A tryptophan on one helix of the target, a bacterial STAS/SEC14 domain-containing protein, lay at the heart of the site covered by a 123-residue nanobody. Methionines and other aromatic residues surrounded it, along with a few charged side chains.

Target sequence: MIEQLSNFPENVVAIVCKGRVTKADYDAVLAPAVRDALEKHDKIRIYYEIAPDFSGFDPGAMWEDFRVGMEHLTRWERVALVTDAEWIKHTMQFFSFMMPGEMKAFSTAQADQARDWIIAQ

Starting nanobody: QVQLQESGGGLVQAGGSLRLSCTTSGRGYEITLVSWFRQAPGEEREFVGAIIVLIGHADYADSVKGRFTISRDNAKNTFYLQMNSLKTEDTAVYYCAALQVRRRNGGNYGEYWGQGTQVTVSS

The predicted pose of the binder on its target:
Amino acid sequence: MIEQLSNFPENVVAIVCKGRVTKADYDAVLAPAVRDALEKHDKIRIYYEIAPDFSGFDPGAMWEDFRVGMEHLTRWERVALVTDAEWIKHTMQFFSFMMPGEMKAFSTAQADQARDWIIAQ
Amino acid sequence: QVQLQESGGGLVQAGGSLRLSCTTSGRGYEITLVSWFRQAPGEEREFVGAIIVLIGHADYADSVKGRFTISRDNAKNTFYLQMNSLKTEDTAVYYCAALQVRRRNGGNYGEYWGQGTQVTVSS
Repeated sequence: MIEQLSNFPENVVAIVCKGRVTKADYDAVLAPAVRDALEKHDKIRIYYEIAPDFSGFDPGAMWEDFRVGMEHLTRWERVALVTDAEWIKHTMQFFSFMMPGEMKAFSTAQADQARDWIIAQ
Repeated sequence: QVQLQESGGGLVQAGGSLRLSCTTSGRGYEITLVSWFRQAPGEEREFVGAIIVLIGHADYADSVKGRFTISRDNAKNTFYLQMNSLKTEDTAVYYCAALQVRRRNGGNYGEYWGQGTQVTVSS
């Protein structure tokens, strides 16, 4: 499941992945949120949190996650990744090398720091 | 621009094994994810598995988990799908697909697909 968070600036798409994440979650929540934000802003920021109850991606969800992220690489101004999963952190370090914007990984204990960083000027 | 070519398909008895290859070619791009998909006649294309190229982390559809393995040969720019304990329901055209991005500036996203290779599992 993907839940969109409120109380972030208009140029920030903020989401939390909970339980099992499906292709339908990307199509229903993340892709529309990204599209709507990019219609209003040249560059946007992403707050991407992996909740403690996250159990994995359904078949094909990983492909969709990479597709959405990579289609818009030049439009990501900042990406905050909040997770304790080492393989997700290492994947995001790879993406930070590939994108012109900034990406930082935070532990779940550092979620407040991530929120402060993603909204900062 | 990346070119993908699958090979290694064919006819195999149920319970047998087969290894598919996906050879990549191209310059100036970084492949981030390689995935295998399959499509049986009259059905939608189905995810089989994917590997995050840099770290070697792979994930698989439940129907193939434990039987199929994705690996990479760094020296040959080749990705493999090792298929063990094959079942008749594994019969399909298998496709490799890759997502890539130009290094540093990220401006040239690419999604590339091979032409497919037929795998037929007989009982």

All structures and binding outcomes here were computed predictions, untested by experiment. Numbering runs sequentially along each chain and follows no antibody scheme. Each step edited the best binder so far, called the reference.

## Step 1: L54->E + I55->V + G106->P

In CDR2, L54 rested on target F94 and I55 on target W87 and H90, while G106 in CDR3 grazed target T74 and M98. Computed against the starting design, the edits were strongly positive for binding, and the variant became the reference.

E54 kept target F94, V55 kept only H90, and P106 also brushed target M70 and L73. Binder F47 gained target K23 and W63, although some contacts elsewhere lapsed. Proline may have stiffened CDR3, but no edit could be credited alone.

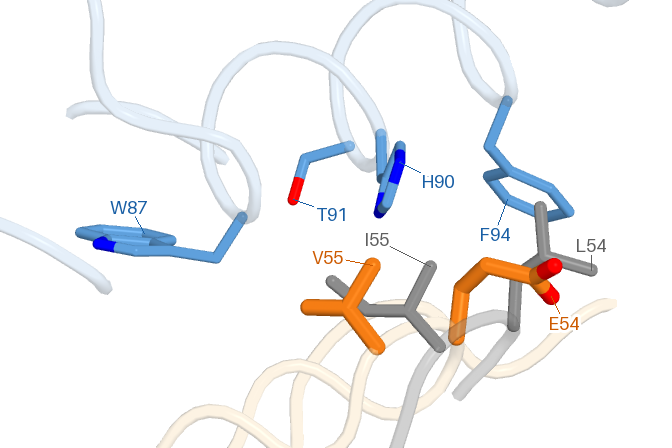
I55->V and L54->E beside target W87, H90, T91 and F94, with old side chains gray, new ones orange and target residues blue. Throughout, dashed lines are the polar contacts of just the one model drawn; some don't hold up in repeat predictions, and the text doesn't count them.

## Step 2: E30->I

E30 in CDR1 only skimmed target F94 in the reference. The variant's predicted binding was superior, and the edit was carried forward.

I30 settled against that ring, while binder V101 lost target M70. A nonpolar side chain probably suited the aromatic surface better than a carboxylate.

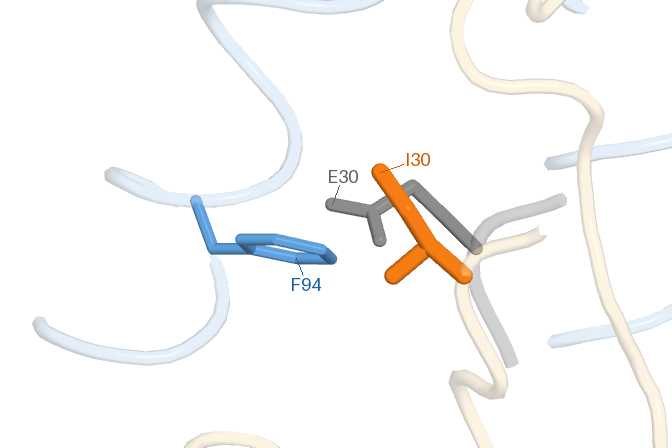
E30->I beside target F94.

## Step 3: L33->S + H57->A + L99->M

L33 touched target M62, W63 and F66, H57 met target W87, and L99 spanned target W63, F66, R67 and M70. The edited binder was predicted to hold the target far less well than the reference.

No reliable pose emerged. Shrinking positions 33 and 57 plausibly removed packing, though the three effects could not be separated.

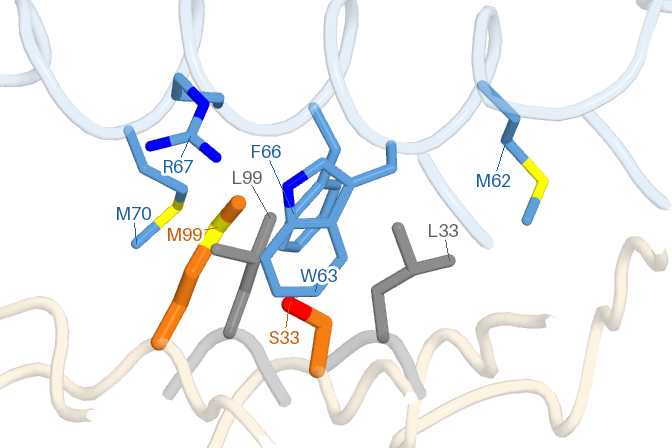
L99->M and L33->S with target M62, W63, F66, R67 and M70.

## Step 4: T32->S + S35->M + E54->K

T32 lay against target F66, M70, F94 and F95, S35 against target W63, and E54 against target F94. Modelled binding strength was far lower than for the reference.

The binder could not be placed with confidence. Methionine may have crowded the tryptophan, but the lost methyl group or reversed charge could also have mattered.

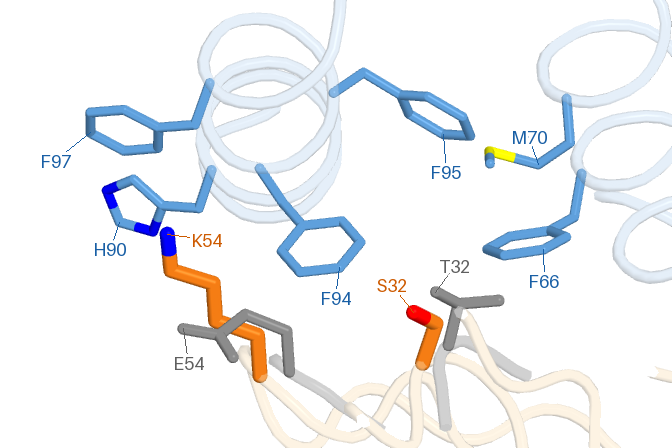
T32->S and E54->K with target F66, M70, H90, F94 and F95.

## Step 5: A50->M + D59->Y + E111->Y

A50 touched target P59 and M62, D59 formed a salt bridge with target R20, and E111 leaned on target W63. With these edits, the binder was predicted to fall far short of the reference.

Its pose was too uncertain to interpret. Added bulk and the removal of an acidic partner for target R20 were both possible causes.

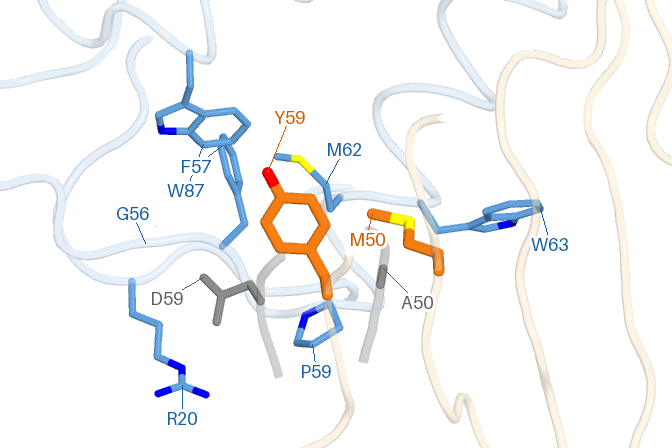
D59->Y and A50->M with target R20, P59, M62 and W63.

## Step 6: H57->L

H57 in CDR2 lay against target W87. Introducing leucine greatly decreased predicted affinity relative to the reference.

L57 still reached the tryptophan, but binder T32, L33 and F47 lost target F66, M62 and K23, respectively. The flat histidine ring may have seated the binder in a way that a branched side chain could not.

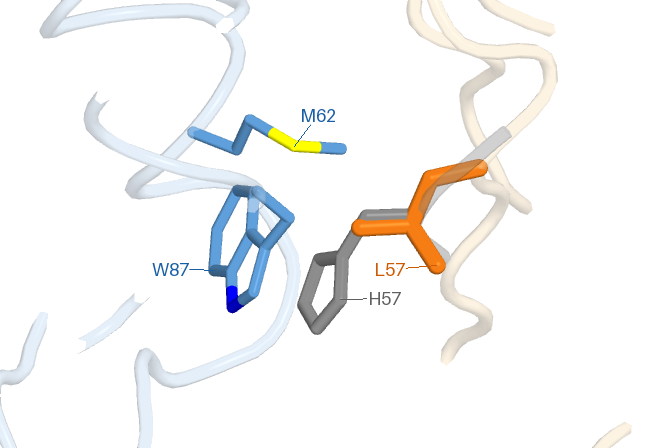
H57->L beside target M62 and W87.

## Step 7: S35->T + I52->T + Y109->L

S35 touched target W63, I52 sat among target M62, F66 and W87, and Y109 covered target R67, M70 and E71. The computed comparison with the reference was negative for binding.

T35 and L109 kept their partners, but T52 lost target M62, and binder D59 lost its salt bridge. A smaller, polar residue in a hydrophobic cluster may have contributed.

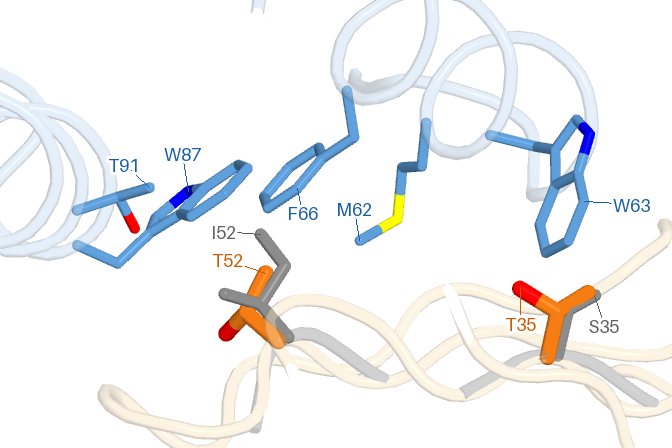
I52->T and S35->T with target M62, W63, F66 and W87.

## Step 8: I52->L

I52, nestled among target M62, F66 and W87, was now edited alone. Set against the reference, the variant was far inferior in predicted binding.

L52 touched the same residues, so the contacts did not explain the loss. The site may have depended on isoleucine's particular branching.

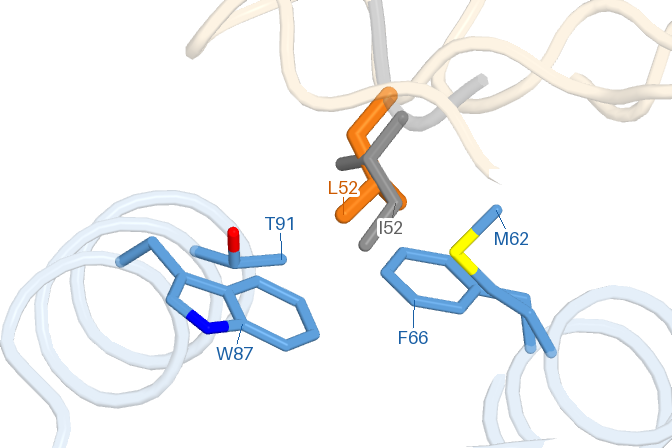
I52->L among target M62, F66, W87 and T91.

## Step 9: T32->L + L99->M + Q100->A

T32 contacted target F66, M70, F94 and F95, L99 contacted target W63, F66, R67 and M70, and Q100 grazed target M70. This binder was predicted to hold the target better than the reference, and replaced it.

L32 exchanged target F95 for M98, M99 gave up target M70, and A100 made no lasting contact. Binder I52 gained target T91, and E111 formed a salt bridge with target R67. Leucine may have filled the nonpolar patch more fully, although its effect was not isolated.

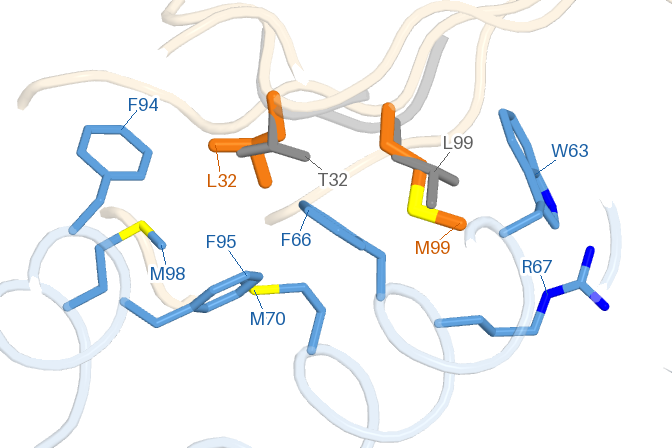
T32->L and L99->M with target W63, F66, R67, M70, F94, F95 and M98.

## Step 10: I52->Y

I52 now touched target M62, F66, W87 and T91. Expected binding strength with tyrosine was much lower than for the reference.

Y52 kept those neighbours, but binder L33 lost target M62, and F47 lost target K23 and W63. The larger ring probably pushed adjacent parts of the interface apart.

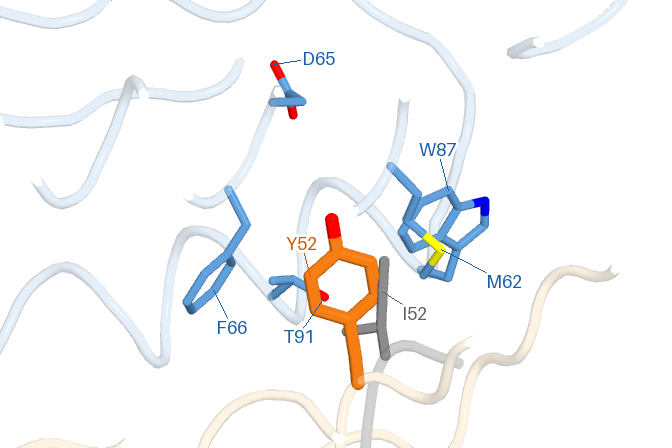
I52->Y among target M62, F66, W87 and T91.

## Step 11: H57->Y + P106->L + Y109->L

H57 met target W87, P106 met target M98, and Y109 covered target M70 and E71. With these edits in place, the binder underperformed the reference in the prediction.

Y57 added contact with target M62 and a hydrogen bond to the backbone of target F57, and L106 retained target M98. However, L109 lost target E71, and binder V101 lost target M98. These losses may have outweighed the new bond.

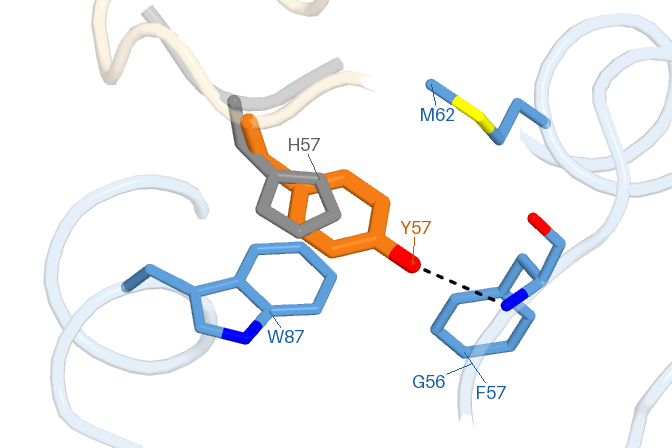
H57->Y with target G56, F57, M62 and W87.

## Step 12: L33->D

L33 in CDR1 lay against target M62, W63 and F66. Introducing aspartate sharply decreased computed affinity relative to the reference.

No dependable pose remained. Burying a charge among nonpolar side chains would cost it its surrounding water, which probably explained the result.

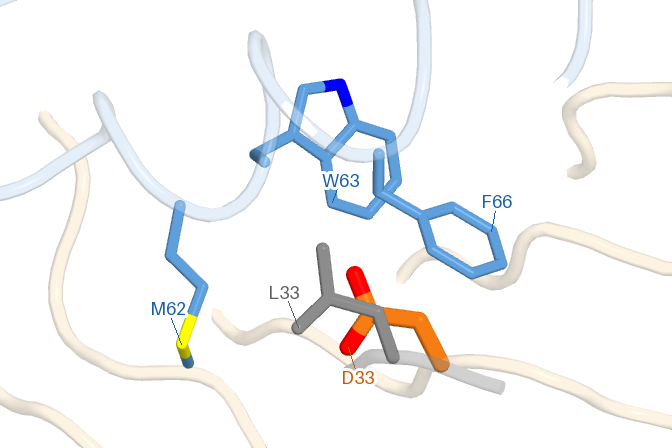
L33->D beside target M62, W63 and F66.

## Step 13: L32->E + V101->Y + P106->S

L32 touched target F66, M70, F94 and M98, the last of which also met binder V101 and P106. Computed against the reference, the outcome was strongly negative for binding.

E32 lost target F66 and M98, and S106 had no stable contact, although Y101 added target M70. Charge in the hydrophobic patch was one likely cause.

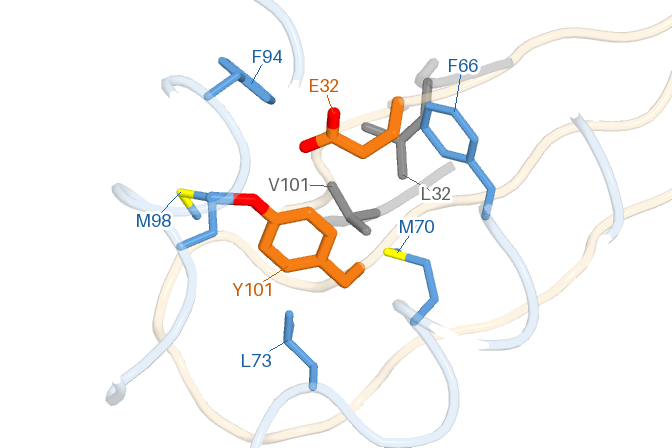
L32->E and V101->Y with target F66, M70, F94 and M98.

## Step 14: P106->A

P106 in CDR3 rested on target M98. The variant's predicted binding was about the same as that of the reference, which was retained.

A106 kept the contact, suggesting that a small nonpolar side chain sufficed and the proline ring was dispensable.

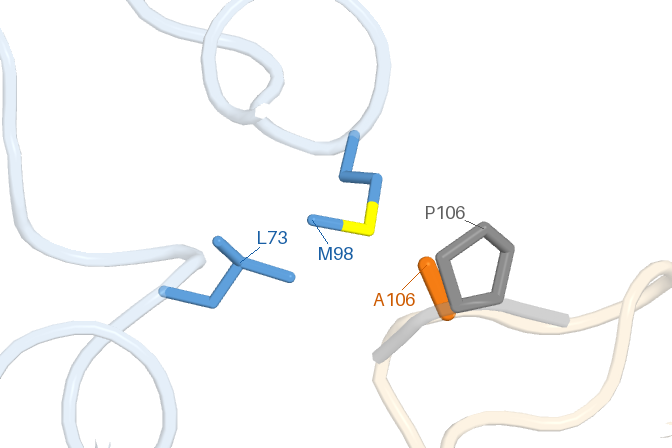
P106->A beside target L73 and M98.

## Step 15: I51->E + Y109->T + E111->I

I51 brushed target M62, Y109 covered target M70 and E71, and E111 touched target W63 while pairing with R67. The edited binder was predicted to hold the target far more weakly than the reference.

E51 made no persistent contact, T109 traded target E71 for L73, and I111 kept its neighbours without the salt bridge. Losing that bridge may have hurt, as may the new charge in CDR2.

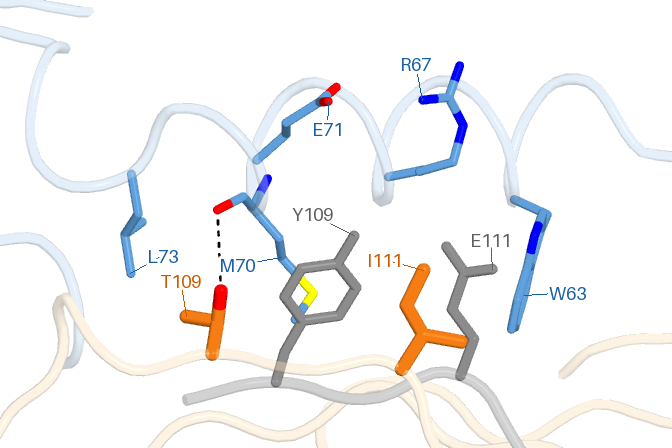
Y109->T and E111->I with target W63, R67, M70, E71 and L73.

## Step 16: I30->V + L33->I + V101->L

I30 by now only grazed target F94, L33 touched target M62, W63 and F66, and V101 met target M98. Modelled binding strength was far below that of the reference.

I33 and L101 kept their partners. V30 engaged target F94 and M98, while binder L32 lost both and gained target F95. Even these conservative edits seemed to rearrange CDR1 packing, though none could be blamed alone.

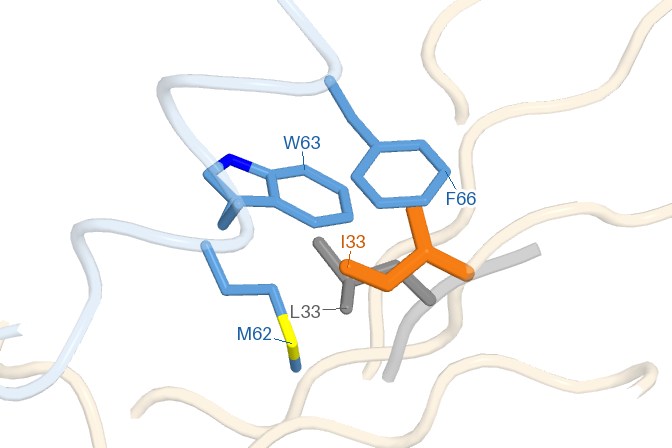
L33->I beside target M62, W63 and F66.

## What the target wanted

The variant from step 9 ranked highest, far above the start in predicted binding and with a confidently modelled interface. It carried E30->I + T32->L + L54->E + I55->V + L99->M + Q100->A + G106->P.

Final nanobody: QVQLQESGGGLVQAGGSLRLSCTTSGRGYIILLVSWFRQAPGEEREFVGAIIVEVGHADYADSVKGRFTISRDNAKNTFYLQMNSLKTEDTAVYYCAAMAVRRRNPGNYGEYWGQGTQVTVSS

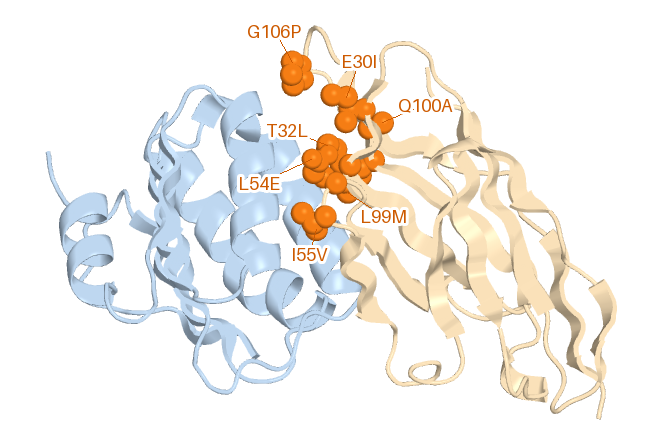
The final complex, with the target pale blue, the binder pale orange and side chains differing from the start as orange spheres.

The predictions favored a closely fitted hydrophobic core. Binder L33 and M99 lay against target W63 and F66, L32 covered the patch around target M70 and F94, and I52 fitted between target M62 and W87. Single edits supported isoleucine at 52, histidine over leucine at 57, and nonpolar over acidic residues at 30 and 33. Position 106 accepted proline or alanine.

On the weaker evidence of combined edits, the predictions also favored small residues at 35 and 50, tyrosine at 109, and acids at 59 and 111 facing target R20 and R67. They disfavored charge at 32 or 33 and any tested reshaping of 52, where even an isomer of the original side chain fared much worse.